Side-chain changes in a minibinder against a Roadblock/LC7 domain-containing protein

The target is a Roadblock/LC7 domain-containing protein from Diaphorobacter.

Target sequence: MQTPIAISEVLDLYQCNCAGLYGAVVATQDGLVLGATTSFGGDTPAATAASLWLHLQEDLSMIQTVAVSEALLWVDHGVWYLGRLENRHLLLAYTKSPTGLAH

Starting binder, the first working design: SSEEKAKKAIEKFLESSESSLREMEEEGASEEEIRAFMAKSQKELKELIKKLGLTPELIEFARIQEIRSIAKFLNLRYKAYLQ

Here is the predicted structure of the unmutated complex.
């Protein structure tokens, strides 16, 4: 009863209901998968999240010491989201832009 | 502006949904009730976006806010999960 819904099930629920969510992964800062949508299966998305986080945190801090909380990256097909959760794990998600359907 | 009003309506909906979920957690709602609430809330958000207008900017905003809602849900339920 008190066992929470698995992380992957939460991500899949949002993927099924959110019209643009392509995929998501929750990962440790060391790049281990804690839960992922099927689209983000395997080790690469979690490892990518950890690598991006490390580069953002360390490289920006070379200019000014900051604590990075989230990043958005607009690309030609959609938007990447990378965020740090309160437990210090990472959420990496990708949502596709609507292709030719919105004005 | 009407775009700003639409964005605020989306934000307000998501804040209300987060508060309801937090209350359900505190009252010991079952996992099935939480699943149903999540599914209902996302359906209502989709209908709200349709009602407010389907501009590319509003759709993109809503999708980003939906991802942020995933993060808030994970923070609520999985704060110590897999620590």
């Amino acid at each position: 009863m008190q066992t929470p819904i698995a992380i992957s099930e939460v991500l899949d629920l949002y993927q099924c209901n959110c019209a643009g969510l392509y995929g998501a992964v929750v990962a440790t800062q060391d790049g281990l998968v804690l839960g992922a949508t099927t689209s983000f299966g395997g080790d690469t998305p979690a490892a990518t999240a950890a690598s991006l986080w490390l580069h953002l945190q360390e490289d920006l801090s070379m200019i000014q010491t900051v604590a990075v909380s989230e990043a958005l990256l607009w690309v030609d097909h959609g938007v990447w989201y990378l965020g740090r959760l309160e437990n210090r794990h990472l959420l990496l998600a990708y949502t596709k832009s609507p292709t030719g359907l919105a004005h | 502006s009407s775009e700003e009003k639409a964005k605020k309506a989306i934000e307000k909906f998501l804040e209300s949904s987060e508060s309801s979920l937090r209350e359900m957690e505190e009252e010991g709602a079952s996992e099935e009730e939480i699943r149903a609430f999540m599914a209902k809330s996302q359906k209502e958000l989709k209908e709200l976006i349709k009602k407010l207008g389907l501009t590319p900017e509003l759709i993109e905003f809503a999708r980003i806010q939906e991802i942020r809602s995933i993060a808030k849900f994970l923070n609520l339920r999985y704060k110590a999960y897999l620590q």

All structures and binding effects described here are predicted by computation, and none has been measured.

1. Pro56Arg/Phe73Leu ranks lower than the starting design and is set aside. In the binder's third helix, Arg56 reaches target Ser97 and Pro98, where proline had no lasting contact, while Leu73 meets target Tyr14 instead of Val10. The binder shifts, and its Glu31 leaves target Pro4 and Ile5. The new contacts apparently do not make up for those surrendered.

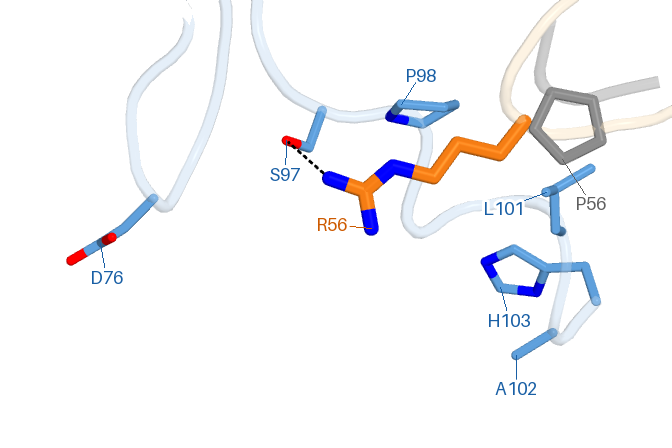
Pro56Arg near target Ser97 and Pro98, with the old side chain in gray, the new one in orange and target residues in blue. Throughout, dashed lines are the polar contacts of just the one model drawn; some don't hold up in repeat predictions, and the text doesn't count them.

2. Met38Tyr/Leu54Tyr underperforms in silico and is dropped. Tyr38, in the second helix, lies against target Leu13 and Tyr14 as methionine did, and loop position 54 stays clear of the target. Binder Gln42 loses target Tyr14, and binder Glu31 its hydrogen bond to the target Ile5 backbone. A bulky ring at 38 may crowd the site, though the loop mutation could also matter.

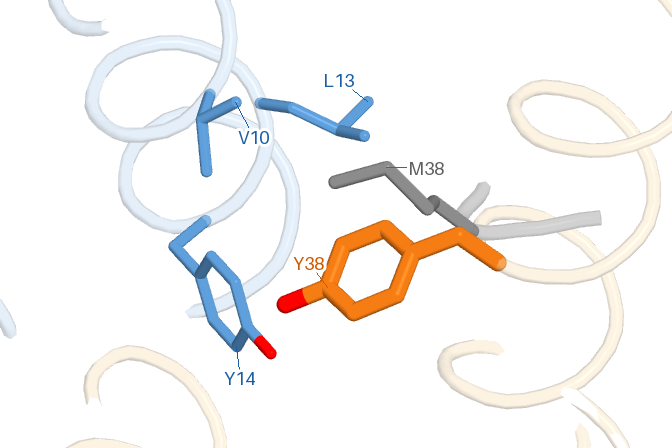
Met38Tyr beside target Val10, Leu13 and Tyr14.

3. Arg77Leu/Tyr81Phe/Gln83Asn ranks about level with the working design, which is retained. Near the binder's C-terminus, Leu77 gives up arginine's contact with target Pro4 and only grazes Val10. Phe81 finds target Met1, and position 83 remains unengaged. These exchanges at the edge of the interface seem to balance.

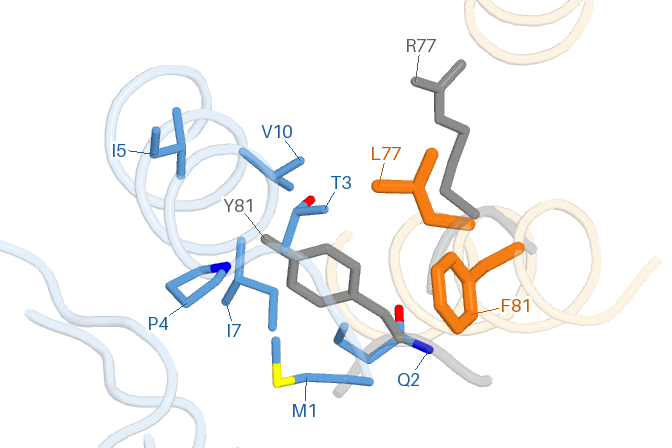
Arg77Leu and Tyr81Phe near target Met1, Pro4 and Val10.

4. Glu60Met/Tyr78Gln comes out ahead in the prediction and becomes the working design. Met60 forfeits glutamate's hydrogen bond to target Trp74 but still touches Trp74 and Val79, and extends to Thr95, Ser97 and Pro98. A flexible, nonpolar chain plausibly suits this partly hydrophobic surface. Gln78 trades tyrosine's contacts, including target Pro4, Ile7 and Val10, for a hydrogen bond to Glu86, while binder Ala80 and Tyr81 engage target Pro4 and Ile5, respectively. The gain cannot be assigned to either mutation alone.

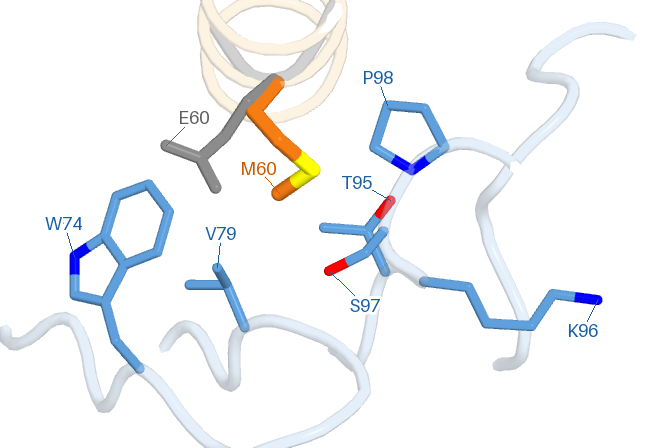
Glu60Met among target Trp74, Val79, Thr95, Ser97 and Pro98.

5. Ser30Asn/Asn75Phe is predicted to bind much more weakly and is discarded. Binder Asn75 had hydrogen-bonded to the backbone of target Glu86. Phenylalanine rests against Glu86 and Asn87 but cannot make that bond, and binder Gln78 loses its own bond to Glu86. Loop position 30 sheds only a faint contact with target Gln2, so the lost polar pairing is the likelier cause.

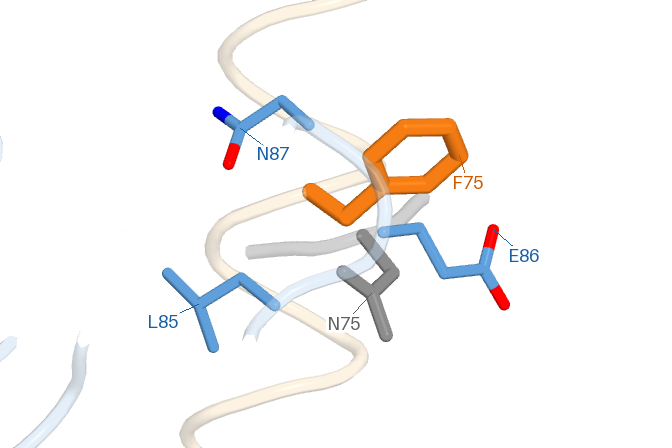
Asn75Phe beside target Leu85, Glu86 and Asn87.

6. Met38Ile/Ala71Arg outperforms the working design in silico and replaces it. Alanine at binder position 71 scarcely reached the target. Arginine forms a salt bridge with target Glu70, hydrogen-bonds to the backbone of Ser69 and Arg84, and lays its stem against Leu85. Binder Ile38 keeps target Leu13 and Tyr14 but releases Val10. The long cationic side chain probably supplies much of the benefit, although it is not tested alone.

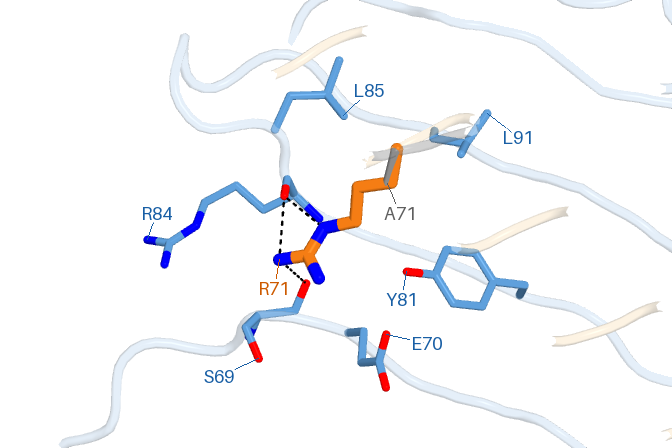
Ala71Arg with target Ser69, Glu70, Arg84 and Leu85.

7. Glu31Gln/Arg35Tyr/Met60Asn falls far behind in the prediction and is not kept. In the second helix, Gln31 still touches target Ile5 but loses the bond to its backbone, along with Gln2 and Pro4. Tyr35 reduces the salt bridge with target Glu9 to a neutral hydrogen bond. In the third helix, the short Asn60 retains only target Trp74. Separate parts of the interface thin out together, and any of them could contribute.

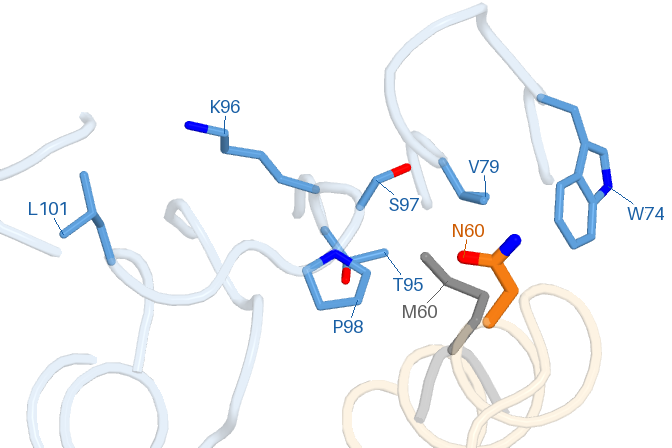
Met60Asn near target Trp74, Val79, Ser97, Pro98 and Leu101.

8. Leu74Lys/Ala80Gly ranks far lower and is abandoned. Binder Leu74 had rested against target Leu85, and binder Ala80 against target Pro4. The mutant cannot be placed reliably on the target, so its contacts are unknown. A charge at a hydrophobic contact and a helix-loosening glycine are both plausible causes.

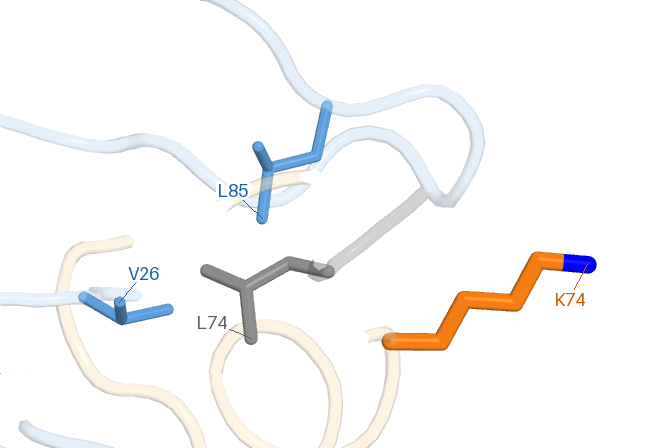
Leu74Lys near target Val26 and Leu85, with the mutant superimposed on the earlier design's pose.

9. Glu31Lys/Phe73Gln underperforms by a wide margin in silico, leaving the working design unchanged. Binder Lys31 forms a salt bridge with target Glu9 in place of glutamate's contacts with Gln2, Pro4 and Ile5. Binder Phe73 had covered target Val10 and Tyr14, whereas glutamine merely brushes Tyr14. Losing this hydrophobic cover may be costly, consistent with mutant 1, but neither mutation is isolated.

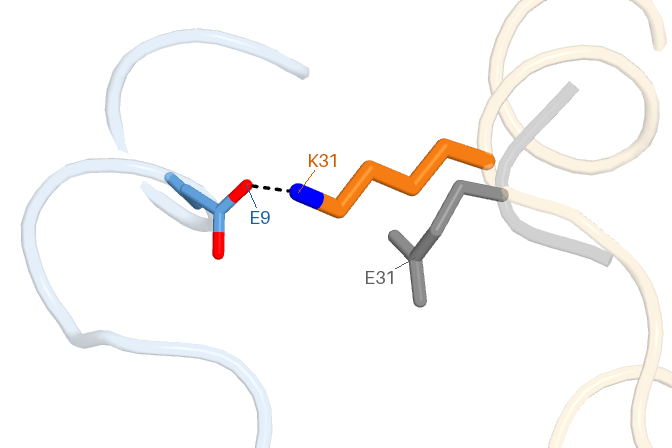
Glu31Lys and target Glu9, with the old binder superimposed on the new pose.

10. Pro56Val/Arg68Tyr comes out far behind in the prediction and is rejected. Binder Pro56, which in the working design lies against target Pro98 and Leu101, gives way to a valine that hardly reaches Pro98. Tyr68 stays beside target Tyr81 but offers Glu70 a hydrogen bond where arginine made a salt bridge. Both the poorer fit and the lost charge may count.

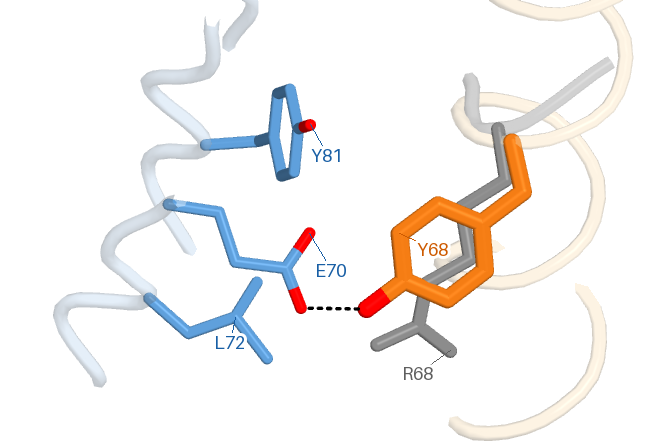
Arg68Tyr beside target Glu70, Leu72 and Tyr81.

11. With Ile67Thr/Ala80Phe, predicted binding is much weaker, and neither mutation is kept. Binder Ile67, midway along the third helix, spans target Leu21, Tyr81, Ala93 and Thr95. The smaller, more polar threonine keeps only Tyr81, probably leaving a hydrophobic patch underfilled. Phe80, despite its size, loses alanine's contact with target Pro4.

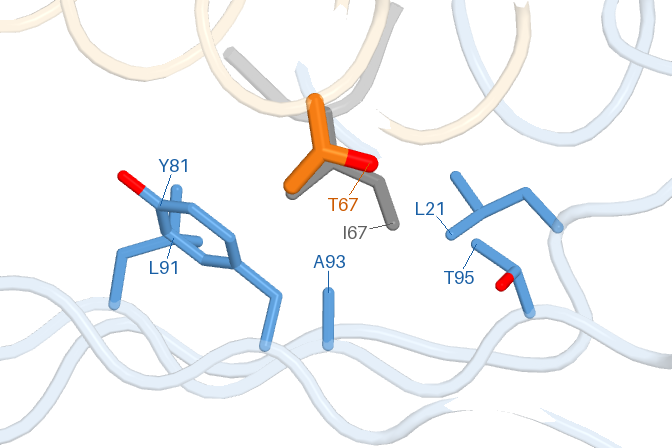
Ile67Thr among target Leu21, Tyr81, Leu91, Ala93 and Thr95.

12. Arg68Lys/Phe73Ala/Ala80Trp ranks far below the working design, which stands. Binder Lys68 preserves both the salt bridge to target Glu70 and the contact with Tyr81. Ala73 retains target Tyr14 but not Val10, and Trp80 only skims target Pro4. The contacts point toward positions 73 and 80, without clearing lysine as a substitute for arginine.

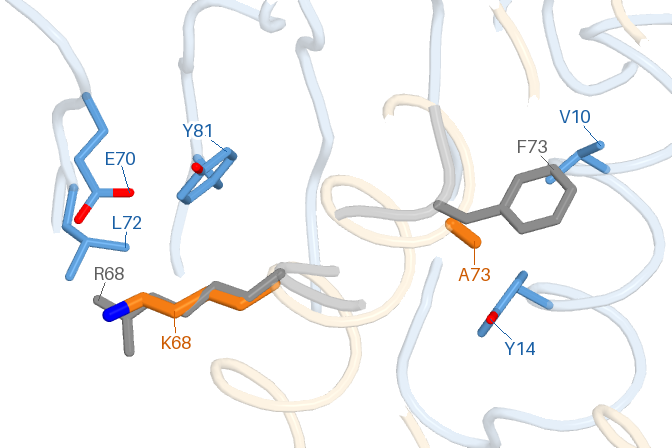
Arg68Lys and Phe73Ala with target Val10, Tyr14, Glu70 and Tyr81.

13. Met60Glu/Arg63Glu is about even in the prediction and is not adopted. Binder Glu60 regains its hydrogen bond to target Trp74 but withdraws from Ser97, Pro98 and Leu101. Glu63 still lies against target Ala19, Gly20 and Thr95, and bonds to Thr95 and the Gly20 backbone, where arginine bonded to the backbone of Ala19 and Lys96. The tolerated charge reversal suggests that reach and hydrogen bonding matter more than charge at 63, and methionine appears dispensable at 60.

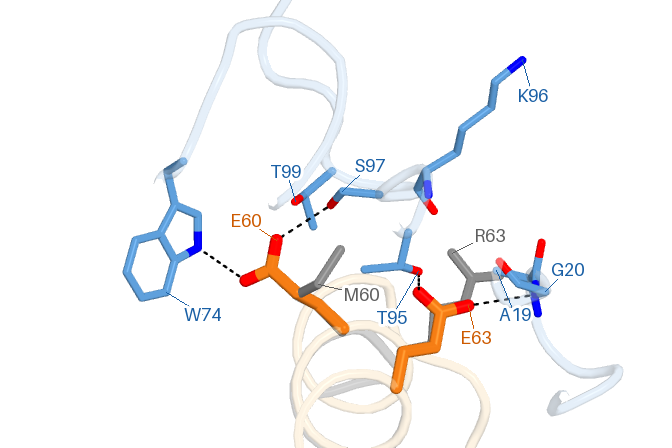
Arg63Glu and Met60Glu near target Ala19, Gly20, Trp74 and Thr95.

14. Ala39Val/Met60Gln leaves predicted binding essentially unchanged, and the working design stays. Binder position 39 is marginal to the interface with either side chain. Gln60 leaves target Trp74 and Val79 but keeps Pro98 and Leu101 and hydrogen-bonds to Ser97, while binder Ile64 picks up target Val79. A polar chain of about methionine's length seems to serve comparably.

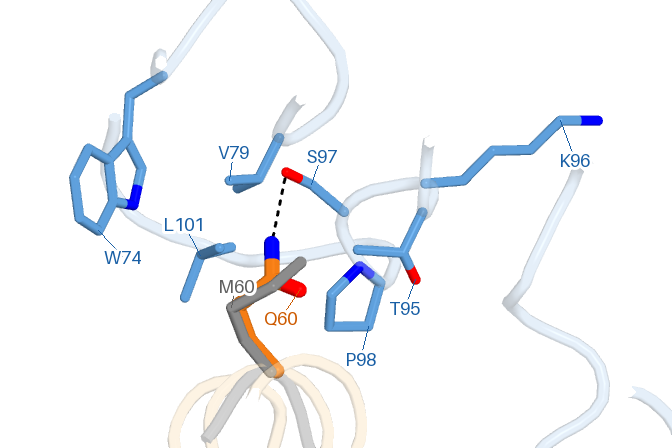
Met60Gln among target Trp74, Val79, Ser97, Pro98 and Leu101.

15. Glu31Lys/Glu66Gln/Lys79Arg is predicted to bind more tightly and becomes the working design. Binder Lys31 now hydrogen-bonds to target Thr3 and touches Ile5, while binder Arg77 takes over the bond to the Ile5 backbone. Gln66 keeps glutamate's contact with target Cys18. Arg79 forms a salt bridge with target Glu86, where lysine had no lasting partner. The added positive charge may suit the target's acidic residues, though the credit cannot be divided. Lys31 also appears in mutant 9, which casts more suspicion on Phe73Gln there.

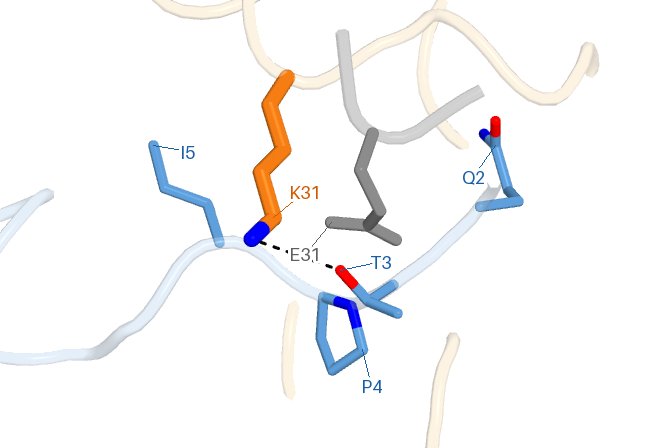
Glu31Lys beside target Gln2, Thr3, Pro4 and Ile5.

16. Gly28Gln/Met60Tyr comes out behind in the prediction and is set aside. Binder loop position 28 keeps its backbone hydrogen bond to target Gln2. Tyr60 touches target Val79, Ser97 and Pro98 but loses Trp74 and Leu101. The rigid ring may fit less well than a flexible chain, although replacing a loop glycine could carry its own cost.

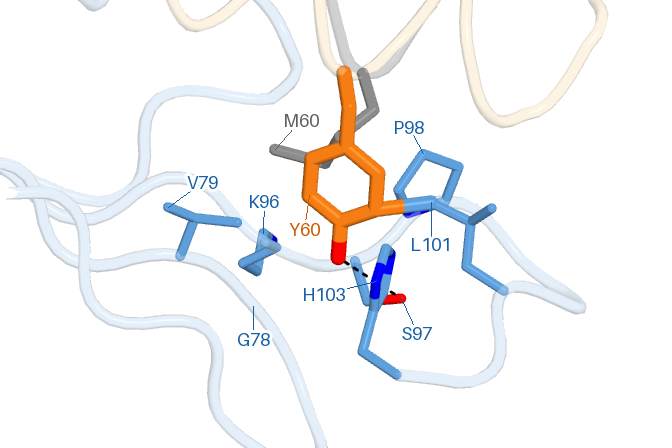
Met60Tyr near target Val79, Ser97, Pro98 and Leu101.

The best design overall is mutant 15, which ranks far above the start and has a confidently predicted interface. It carries Glu31Lys/Met38Ile/Glu60Met/Glu66Gln/Ala71Arg/Tyr78Gln/Lys79Arg.

Final binder: SSEEKAKKAIEKFLESSESSLREMEEEGASKEEIRAFIAKSQKELKELIKKLGLTPELIMFARIQQIRSIRKFLNLRQRAYLQ

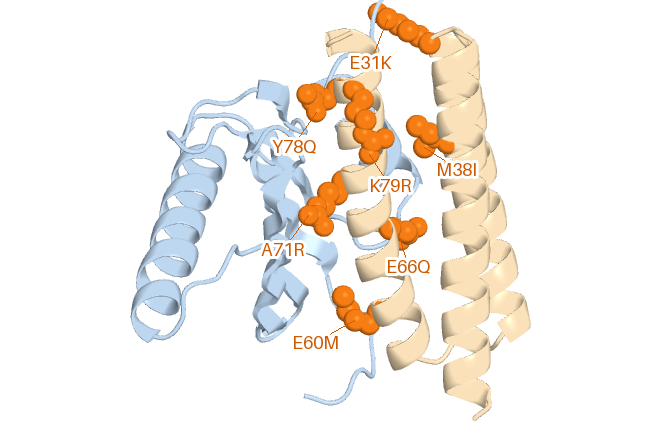
The final complex, with the target in pale blue, the binder in pale orange and side chains that differ from the start as orange spheres.

Because the mutations come in groups, preferences at single positions remain inferences. The predictions favor a hydrophobic face on the binder's third helix: Ile67 against target Leu21, Tyr81 and Ala93, Ile70 against Tyr14 and Leu91, Phe73 against Ile5 and Val10, and Leu74 against Ile7 and Leu85. From the second helix, binder Ile38 covers target Leu13 and Tyr14.

Around this face they favor arginines at binder positions 35, 68, 71 and 79, paired with target Glu9, Glu70 and Glu86, and a hydrogen-bonding Asn75 facing the Glu86 backbone. Binder positions 60 and 63 suit long, flexible side chains, with latitude in polarity and charge.

The changes to avoid, judging by the lower-ranking mutants, are smaller or polar residues at binder positions 67, 73 and 74, aromatic rings at 35, 38, 60, 68 and 75, a short side chain at 60, and replacement of Pro56 or Ala80.